Target, DUF721 domain-containing protein from a Flavobacteriales bacterium (possibly one domain of it): MKRDKNDMTLGEAIEYYLRSTKMYSRYQEQEVISNWNSVMGEAIARHTKDIQVRNSVLYVKLDSAVLRKELEMGREKVVRNLNSSVGFQVINTIKFI
Starting minibinder, 91 residues: MFESLEEKIFSIVEKLKEPISDENYDEYLELLEELRDLAKEKEDASDYYDAYKLFKVAAKYLKKKGYEKLYKKAKKFEKELKEIYEKYKNQ

A model of the two together, with the target as the first chain:
Amino acid sequence: MKRDKNDMTLGEAIEYYLRSTKMYSRYQEQEVISNWNSVMGEAIARHTKDIQVRNSVLYVKLDSAVLRKELEMGREKVVRNLNSSVGFQVINTIKFI
Amino acid sequence: MFESLEEKIFSIVEKLKEPISDENYDEYLELLEELRDLAKEKEDASDYYDAYKLFKVAAKYLKKKGYEKLYKKAKKFEKELKEIYEKYKNQ
């Protein structure tokens, strides 16, 4: 079997470029948003009215002031759990609104 | 919920990670067309720039590897997206 030093596939070459682009960043951000319900659970998902990422900050609109206060107390754990669900450091923090 | 446009694009990029062969050559032609179509659905100048550069990278790879038909298709799409980008950039 012949081993080539440049045996990268087309998809790998494209992805290598895309990792430096805003398109890749938005893809990762969308994965965080997609994982919100499973990471936080159905009860919290039910109270989530809007969720967006902007400048590496996850903005979560909740319809419960009590829940918002509780989640703010655990903010660092929520950030770690969400980033772990994607396997990358996608968001730096969460703002509950 | 439906897949986002970025999720669809990266799904195609994953399929392109298979080595090109005689058996999948026609599929690769179709995948490049799908990628171009998805890129055109974006409405942001920076997204058109990224897509233009994506096909530039693809064309360079395909030329180096000697995949002439795929190269010509990627180059055509590179030119098309570059023209779209320049139109949006000047707005």

Everything said here about structures and binding is the output of computation, not of experiment. Whether any of these designs really binds is unknown.

The site on the target is built mostly from helical residues, with M8, T9 and T21 in loops. It mixes two kinds of surface. One is greasy: L10, I14, L18 and M23, with the aromatic rings of Y17, Y24 and Y27 nearby. The other is polar or charged: E15, R26, Q30, E31 and S34.

The starting binder meets this site mainly with helices 1 and 3. In helix 1, F10 sits among target L18, M23, Y24 and Y27, while V13 and L16 cover target G11, I14, E15 and L10. E6 forms a salt bridge with target R26, and K17 forms one with target E15. E7 packs on target Y27 but lies close to target E31, which carries the same charge. In helix 3, L54, V57, A58, Y61 and L62 pack along the target's greasy strip, and D47 makes a second salt bridge with target R26.

Each variant below is compared with the template, meaning the best design so far. A mutation is carried forward only when its variant becomes the new template.

### E6→Q

Position 6 is near the start of binder helix 1. Glutamine is about the same size as glutamate and still polar, but has no charge. What does the E6→Q mutation do to the prediction?

Result: The variant scores far below the template, which stays as it was. In the template, E6 packs on target M23, R26 and Y27 and forms a salt bridge with R26. With Q6, the model no longer settles on a trustworthy arrangement of the two chains, so there are no new contacts to read. Since size barely changes, the likely reason is the lost negative charge opposite R26.

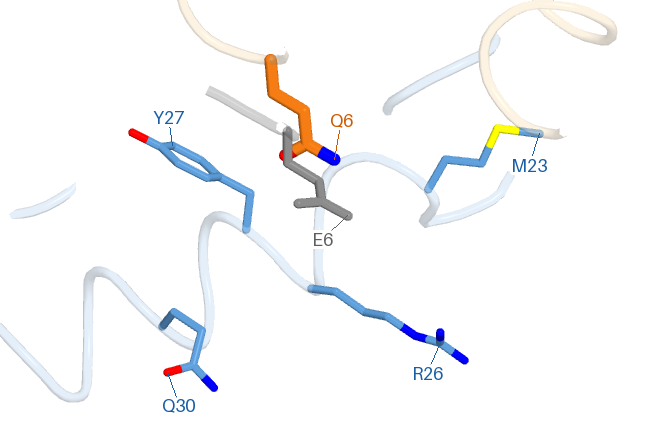
Close-up of E6→Q with target M23, R26, Y27 and Q30; the old side chain is gray, the new one orange and the target's residues blue. The close-ups each come from a single predicted structure, whose polar contacts are dashed; a bond that most other predictions lack is treated as absent in the text.

### E7→Q

The next residue along helix 1 gets the same kind of swap, glutamate to glutamine. Does E7→Q behave like its neighbor?

Result: Predicted binding is stronger, and this variant becomes the new template. E7 packs on target Y27 and sits near the like-charged E31. Q7 keeps the Y27 contact, adds packing on target Q30, and hydrogen-bonds to target E31 and S34. A plausible reading is that a neutral polar side chain removes the repulsion from E31 and can bond with it instead.

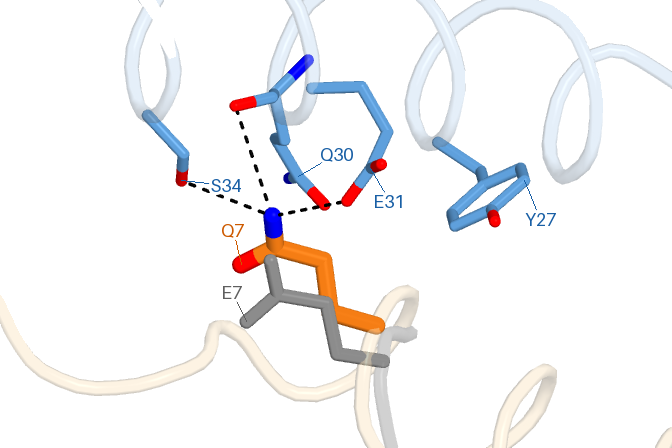
Close-up of E7→Q with target Y27, Q30, E31 and S34.

### A39→L/K42→F

Two mutations arrive together: A39→L near the end of helix 2, and K42→F in the loop that follows. Both replace a small or charged side chain with a larger greasy one. How does the pair fare?

Result: The modelled interface improves, and both mutations are carried forward. A39 has no steady contact with the target, and K42 lies close to target R26, a like charge. Afterwards L39 and F42 both pack on target M23. The gain probably reflects new greasy contact with M23, perhaps helped by removing a positive charge near R26. Because the two came together, neither can be given the credit alone.

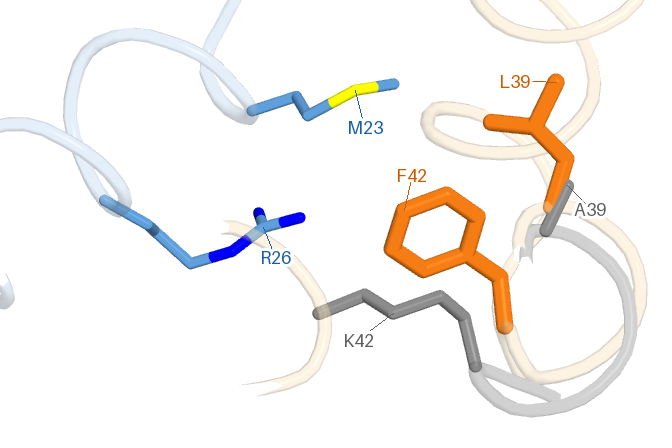
Close-up of A39→L/K42→F with target M23 and R26.

### V13→Y

Position 13 is in the middle of helix 1. Tyrosine is much larger than valine and adds an aromatic ring and a hydroxyl group. Is there room for V13→Y?

Result: This is a poorer predicted binder, and the template stands. V13 packs on target G11 and I14; Y13 packs on I14 and L18 and loses G11. Elsewhere, binder P19 gains target T9 and V57 gains I14, but S4 and Q7 stop packing on target Q30. The bulk of tyrosine may shift the binder slightly, at a cost to the contacts around Q30.

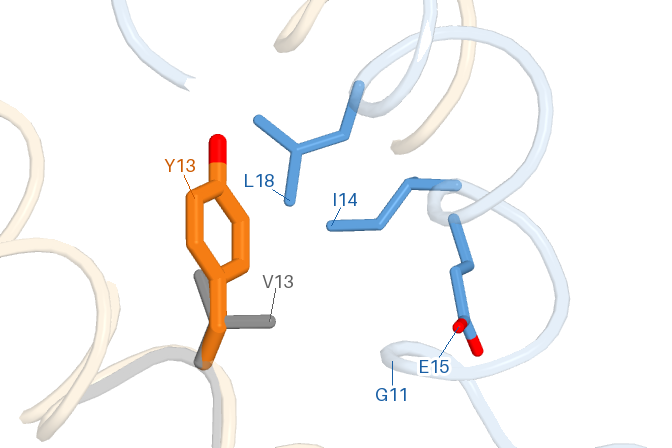
Close-up of V13→Y with target G11, I14, E15 and L18.

### E6→I

Position 6 is tried again, this time with a greasy, branched side chain. Can E6→I make up in packing what it gives up in charge?

Result: Predicted binding is weaker, and the template is kept. In the current template, E6 packs on target R26, Y27 and Q30, with a salt bridge to R26 and a hydrogen bond to Q30. I6 packs on M23 and Y27 only. Binder F2 moves onto M23, R26 and Y27, while S4 loses its packing and hydrogen bond at Q30. Isoleucine cannot pair with the charge on R26, and the extra greasy contact does not appear to compensate.

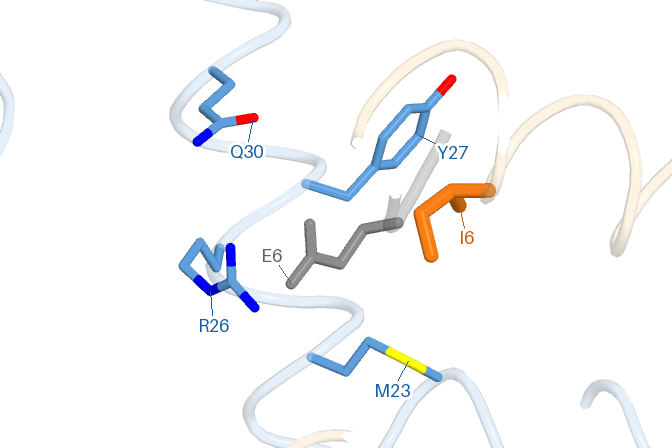
Close-up of E6→I with target M23, R26, Y27 and Q30.

### Q7→E

Here glutamate goes back in at position 7, now with L39 and F42 present. Does Q7→E matter in this newer setting?

Result: The variant scores below the template, which does not change. Q7 packs on target Y27 and Q30, and its side chain hydrogen-bonds to the backbone of Q30 and to E31 and S34. E7 keeps Y27 and the bond to S34 but loses the rest, and binder S4 no longer packs on Q30. This fits the idea that a negative charge is poorly placed beside E31.

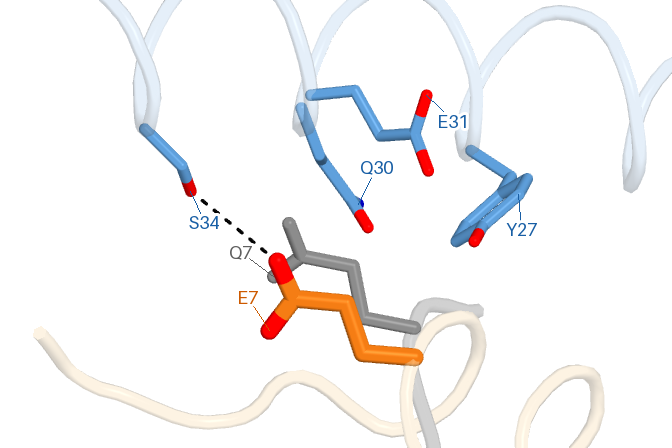
Close-up of Q7→E with target Y27, Q30, E31 and S34.

### F10→L

F10 is on the face of helix 1 turned toward the target. Leucine is also greasy, but smaller and without a ring. Does F10→L weaken the prediction?

Result: Predicted binding holds level, so the template remains. F10 packs on target L18, M23, Y24 and Y27; L10 keeps all of these except M23. Binder E6 picks up M23, and V13 picks up target E15. Leucine seems greasy enough to fill most of the same space.

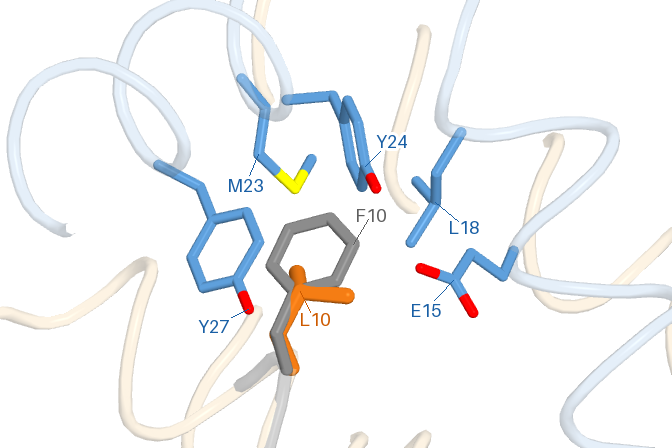
Close-up of F10→L with target E15, L18, M23, Y24 and Y27.

### S46→E/I84→L

S46→E puts a negative charge at the start of helix 3, and I84→L swaps one greasy residue for another in helix 4. Neither original residue has a steady contact with the target. Does the pair change anything?

Result: The score is essentially unchanged, and neither mutation is carried forward. E46 now packs on target K22 and forms a salt bridge with it, while L84, like I84, touches nothing on the target. The new salt bridge brings no visible advantage, possibly because a charged pair at a water-exposed spot adds little. As the mutations came together, their separate effects are unknown.

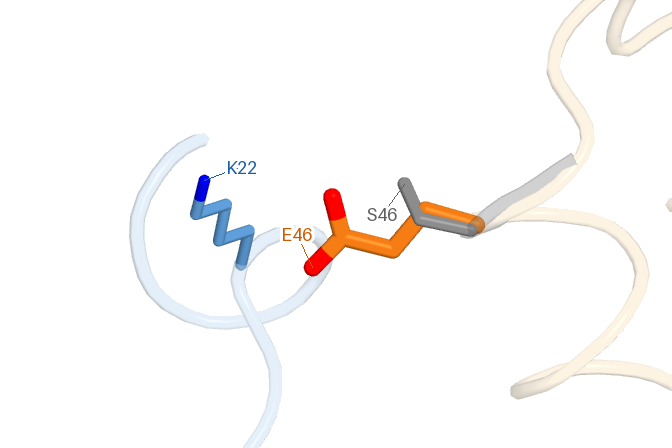
Close-up of S46→E with target K22.

### Q7→E/D50→N

Q7→E returns, now joined by D50→N in helix 3, which removes a negative charge while keeping the size. What does the combination do?

Result: The modelled interface deteriorates, and the template stays. N50 keeps what D50 had, a hydrogen bond to target Y17 and packing on T21. E7 still packs on target Y27 and Q30 and bonds to S34, but loses its bonds to E31 and to the backbone of Q30. Binder I9 also loses M23. Q7→E alone also scores below the template, so the charge near E31 may explain this result; the part played by D50→N cannot be isolated.

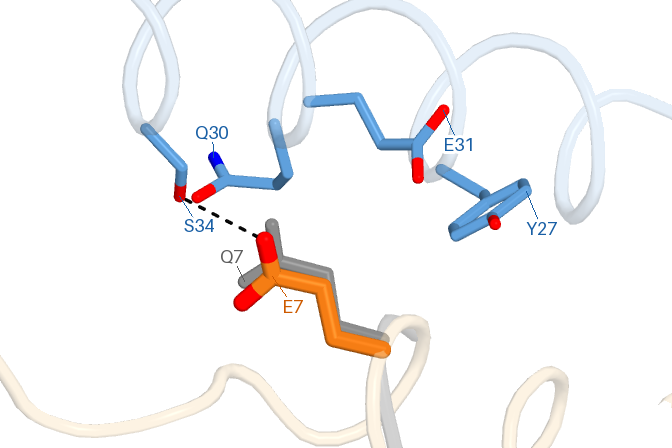
Close-up of Q7→E with target Y27, Q30, E31 and S34.

### L16→F

L16 lies toward the end of helix 1. Phenylalanine is bigger and aromatic, yet still greasy. Does L16→F help?

Result: It scores neither above nor below the template in any meaningful way, and L16 stays. L16 packs on target L10 and shares a backbone-to-backbone hydrogen bond with G11. F16 keeps both and adds packing on I14, but the backbone of neighboring K17 loses its hydrogen bond to target T9. The gain and the loss may roughly cancel.

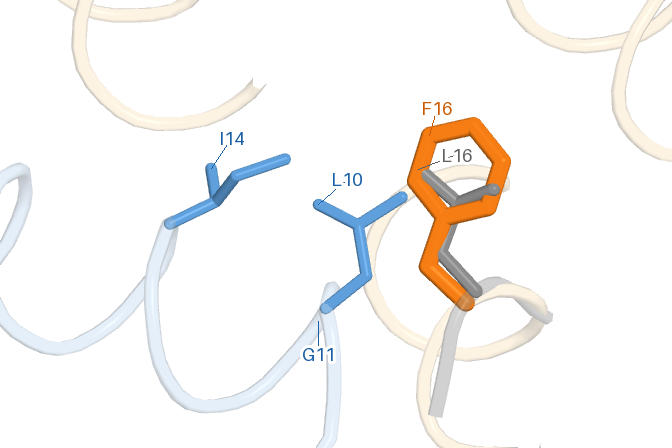
Close-up of L16→F with target L10, G11 and I14.

### F10→K

Position 10 comes up again, with a long, positively charged side chain in place of the ring. Can F10→K be tolerated?

Result: Predicted binding is far weaker, and the template is kept. Of the four target residues F10 packs on, L18, M23, Y24 and Y27, K10 keeps only Y27. Binder E6 also loses its packing and hydrogen bond at target Q30, and Q7 loses its packing there. A charged group is costly to place against a greasy surface, which probably accounts for much of the drop.

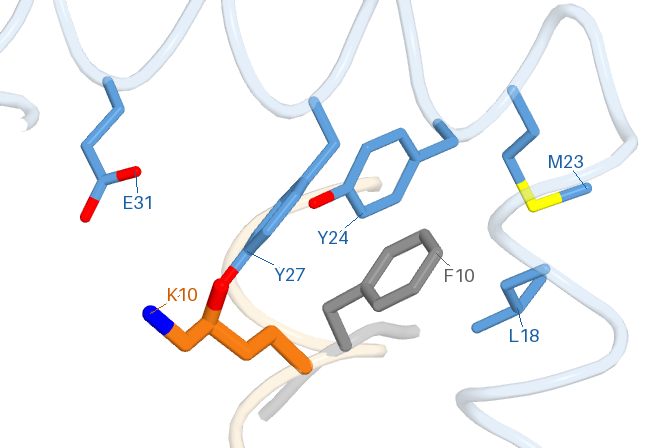
Close-up of F10→K with target L18, M23, Y24, Y27 and E31.

### Q7→S

Serine is polar and uncharged like glutamine, but much shorter. Is polarity enough for Q7→S?

Result: This variant is a poorer predicted binder, and Q7 remains in the template. S7 only grazes target Y27 and Q30, and all of the hydrogen bonds made by Q7 are gone. Binder S4 and E6 also stop packing on Q30, though P19 gains T9. The short side chain probably cannot reach the partners that glutamine reaches.

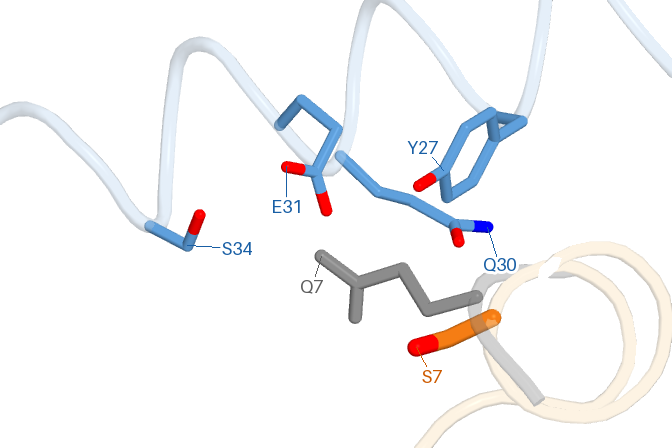
Close-up of Q7→S with target Y27, Q30, E31 and S34.

### K17→E

K17, near the end of helix 1, forms a salt bridge with target E15. K17→E reverses its charge. How much does that matter?

Result: Predicted binding is about the same, and the template does not change. E17 keeps the backbone hydrogen bond to target T9 and the packing on G11 and E12, but now faces E15 with a like charge. Meanwhile, binder E14 is no longer close to E15. The salt bridge may contribute little here; the contacts alone do not show why its loss goes unpunished.

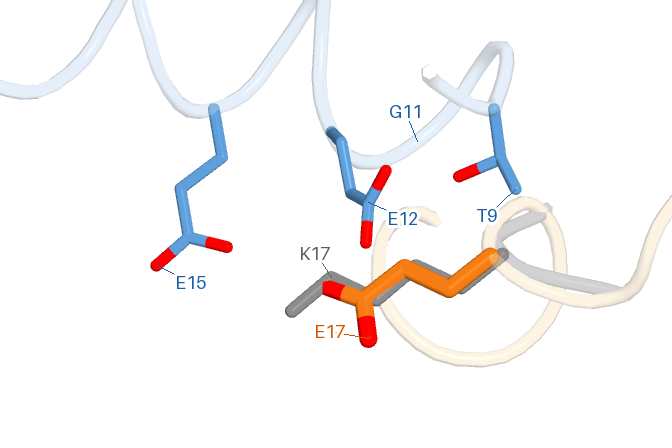
Close-up of K17→E with target T9, G11, E12 and E15.

### L16→W

Tryptophan is the largest side chain available. Does L16→W do more than phenylalanine did?

Result: The variant ties with the template, so L16 is kept. W16 still packs on target L10 and shares the backbone bond with G11; it adds packing on I14 and a backbone hydrogen bond to T9. In exchange, K17 loses its own backbone bond to T9 and L62 loses L10, while V57 gains I14. As with phenylalanine, the added contact seems to be offset by losses nearby.

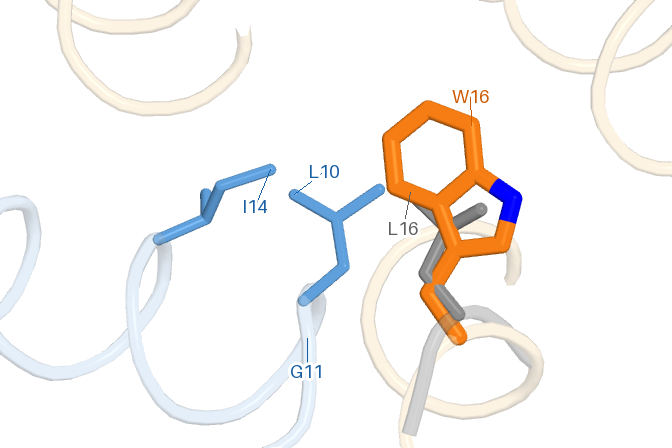
Close-up of L16→W with target L10, G11 and I14.

### S21→T/Y25→I

S21 is in the loop after helix 1, and Y25 is in helix 2. Neither has a steady contact with the target. Does S21→T/Y25→I register at all?

Result: There is no real change in the score, and neither mutation is carried forward. T21 and I25 also make no steady target contact, and no other contacts shift. Residues this far from the target would be expected to have little direct influence.

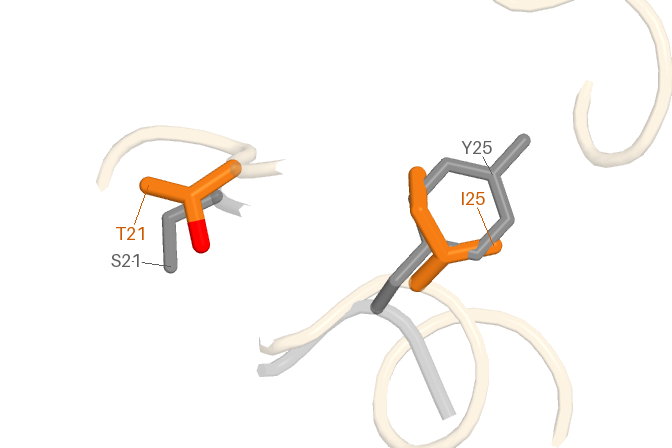
Close-up of S21→T/Y25→I, with no target residue close enough to be drawn.

### L39→F

L39 packs on target M23. Would a larger aromatic side chain, L39→F, do so to better effect?

Result: Predicted binding stays level, and L39 is retained. F39 also packs on M23, but binder I9 and F10 no longer do. The larger ring may simply take over surface that the other two were sharing.

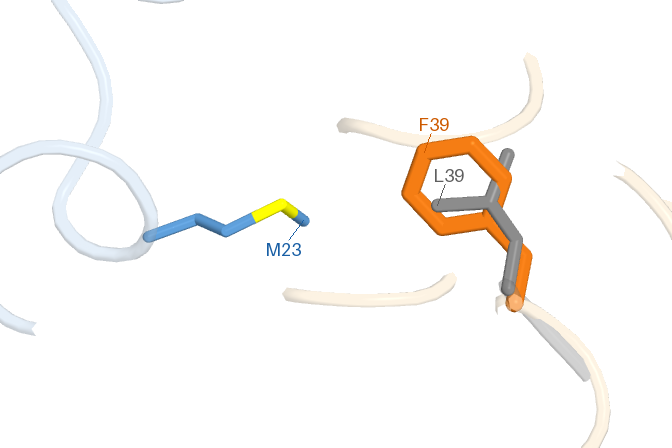
Close-up of L39→F with target M23.

### L39→E

The same position now receives a negatively charged side chain. What becomes of the M23 contact with L39→E?

Result: The variant scores below the template, which stands. E39 has no steady contact with the target, and F10 and F42 lose M23 as well. Binder E6 and D50 gain M23, but E6 stops packing on Q30. A charged side chain is a poor match for greasy M23, which likely explains the lost contact.

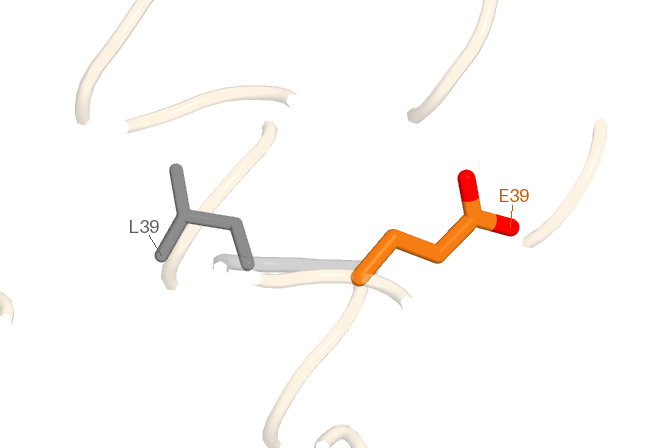
Close-up of L39→E, with the old binder laid onto the new pose and no target residue close enough to be drawn.

### The best design

The overall best is the template carrying E7→Q and A39→L/K42→F. It scores far above the starting design, and its interface is predicted with confidence.

Final design: MFESLEQKIFSIVEKLKEPISDENYDEYLELLEELRDLLKEFEDASDYYDAYKLFKVAAKYLKKKGYEKLYKKAKKFEKELKEIYEKYKNQ

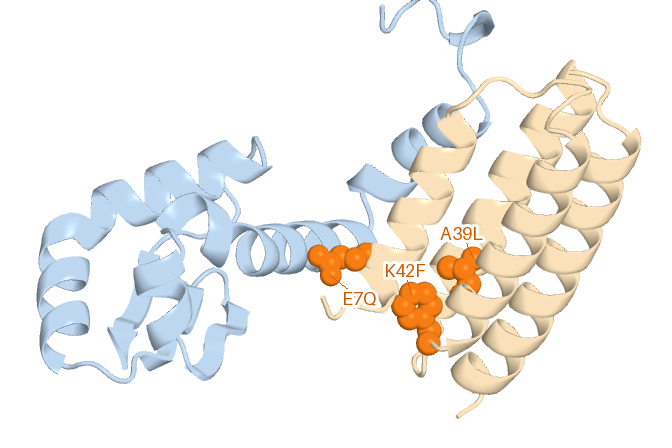
The whole final complex, target pale blue and binder pale orange, with the side chains that differ from the start shown as orange spheres.

### What this target wants from a binder

The predictions favor a negative charge at binder position 6, facing target R26. Neither a neutral polar side chain nor a greasy one replaces it.

One residue on, they favor the opposite: a long, neutral, polar side chain that can hydrogen-bond around target Q30, E31 and S34. Glutamate brings an unwelcome charge near E31, and serine is probably too short.

Position 10 needs a greasy side chain against target L18, Y24 and Y27. Phenylalanine and leucine score alike, while lysine is strongly disfavored. Position 13 favors valine over bulky tyrosine. Position 16 accepts leucine, phenylalanine or tryptophan, so extra size there buys nothing. Position 17 tolerates either charge, despite the salt bridge lysine makes with target E15.

Around target M23, greasy side chains at positions 39 and 42 are favored as a pair, though their shares in the gain are unknown. At 39, leucine and phenylalanine do equally well and glutamate does worse. Position 42 was never varied alone.

Helix 3 supplies much of the remaining contact through L54, V57, A58, Y61 and L62, but these were not tested, so their importance is inferred from the model only. The main things to avoid are charge against the greasy patch, negative charge beside E31, and loss of the negative partner for R26. A new contact is not a gain in itself: several variants add one and score no better.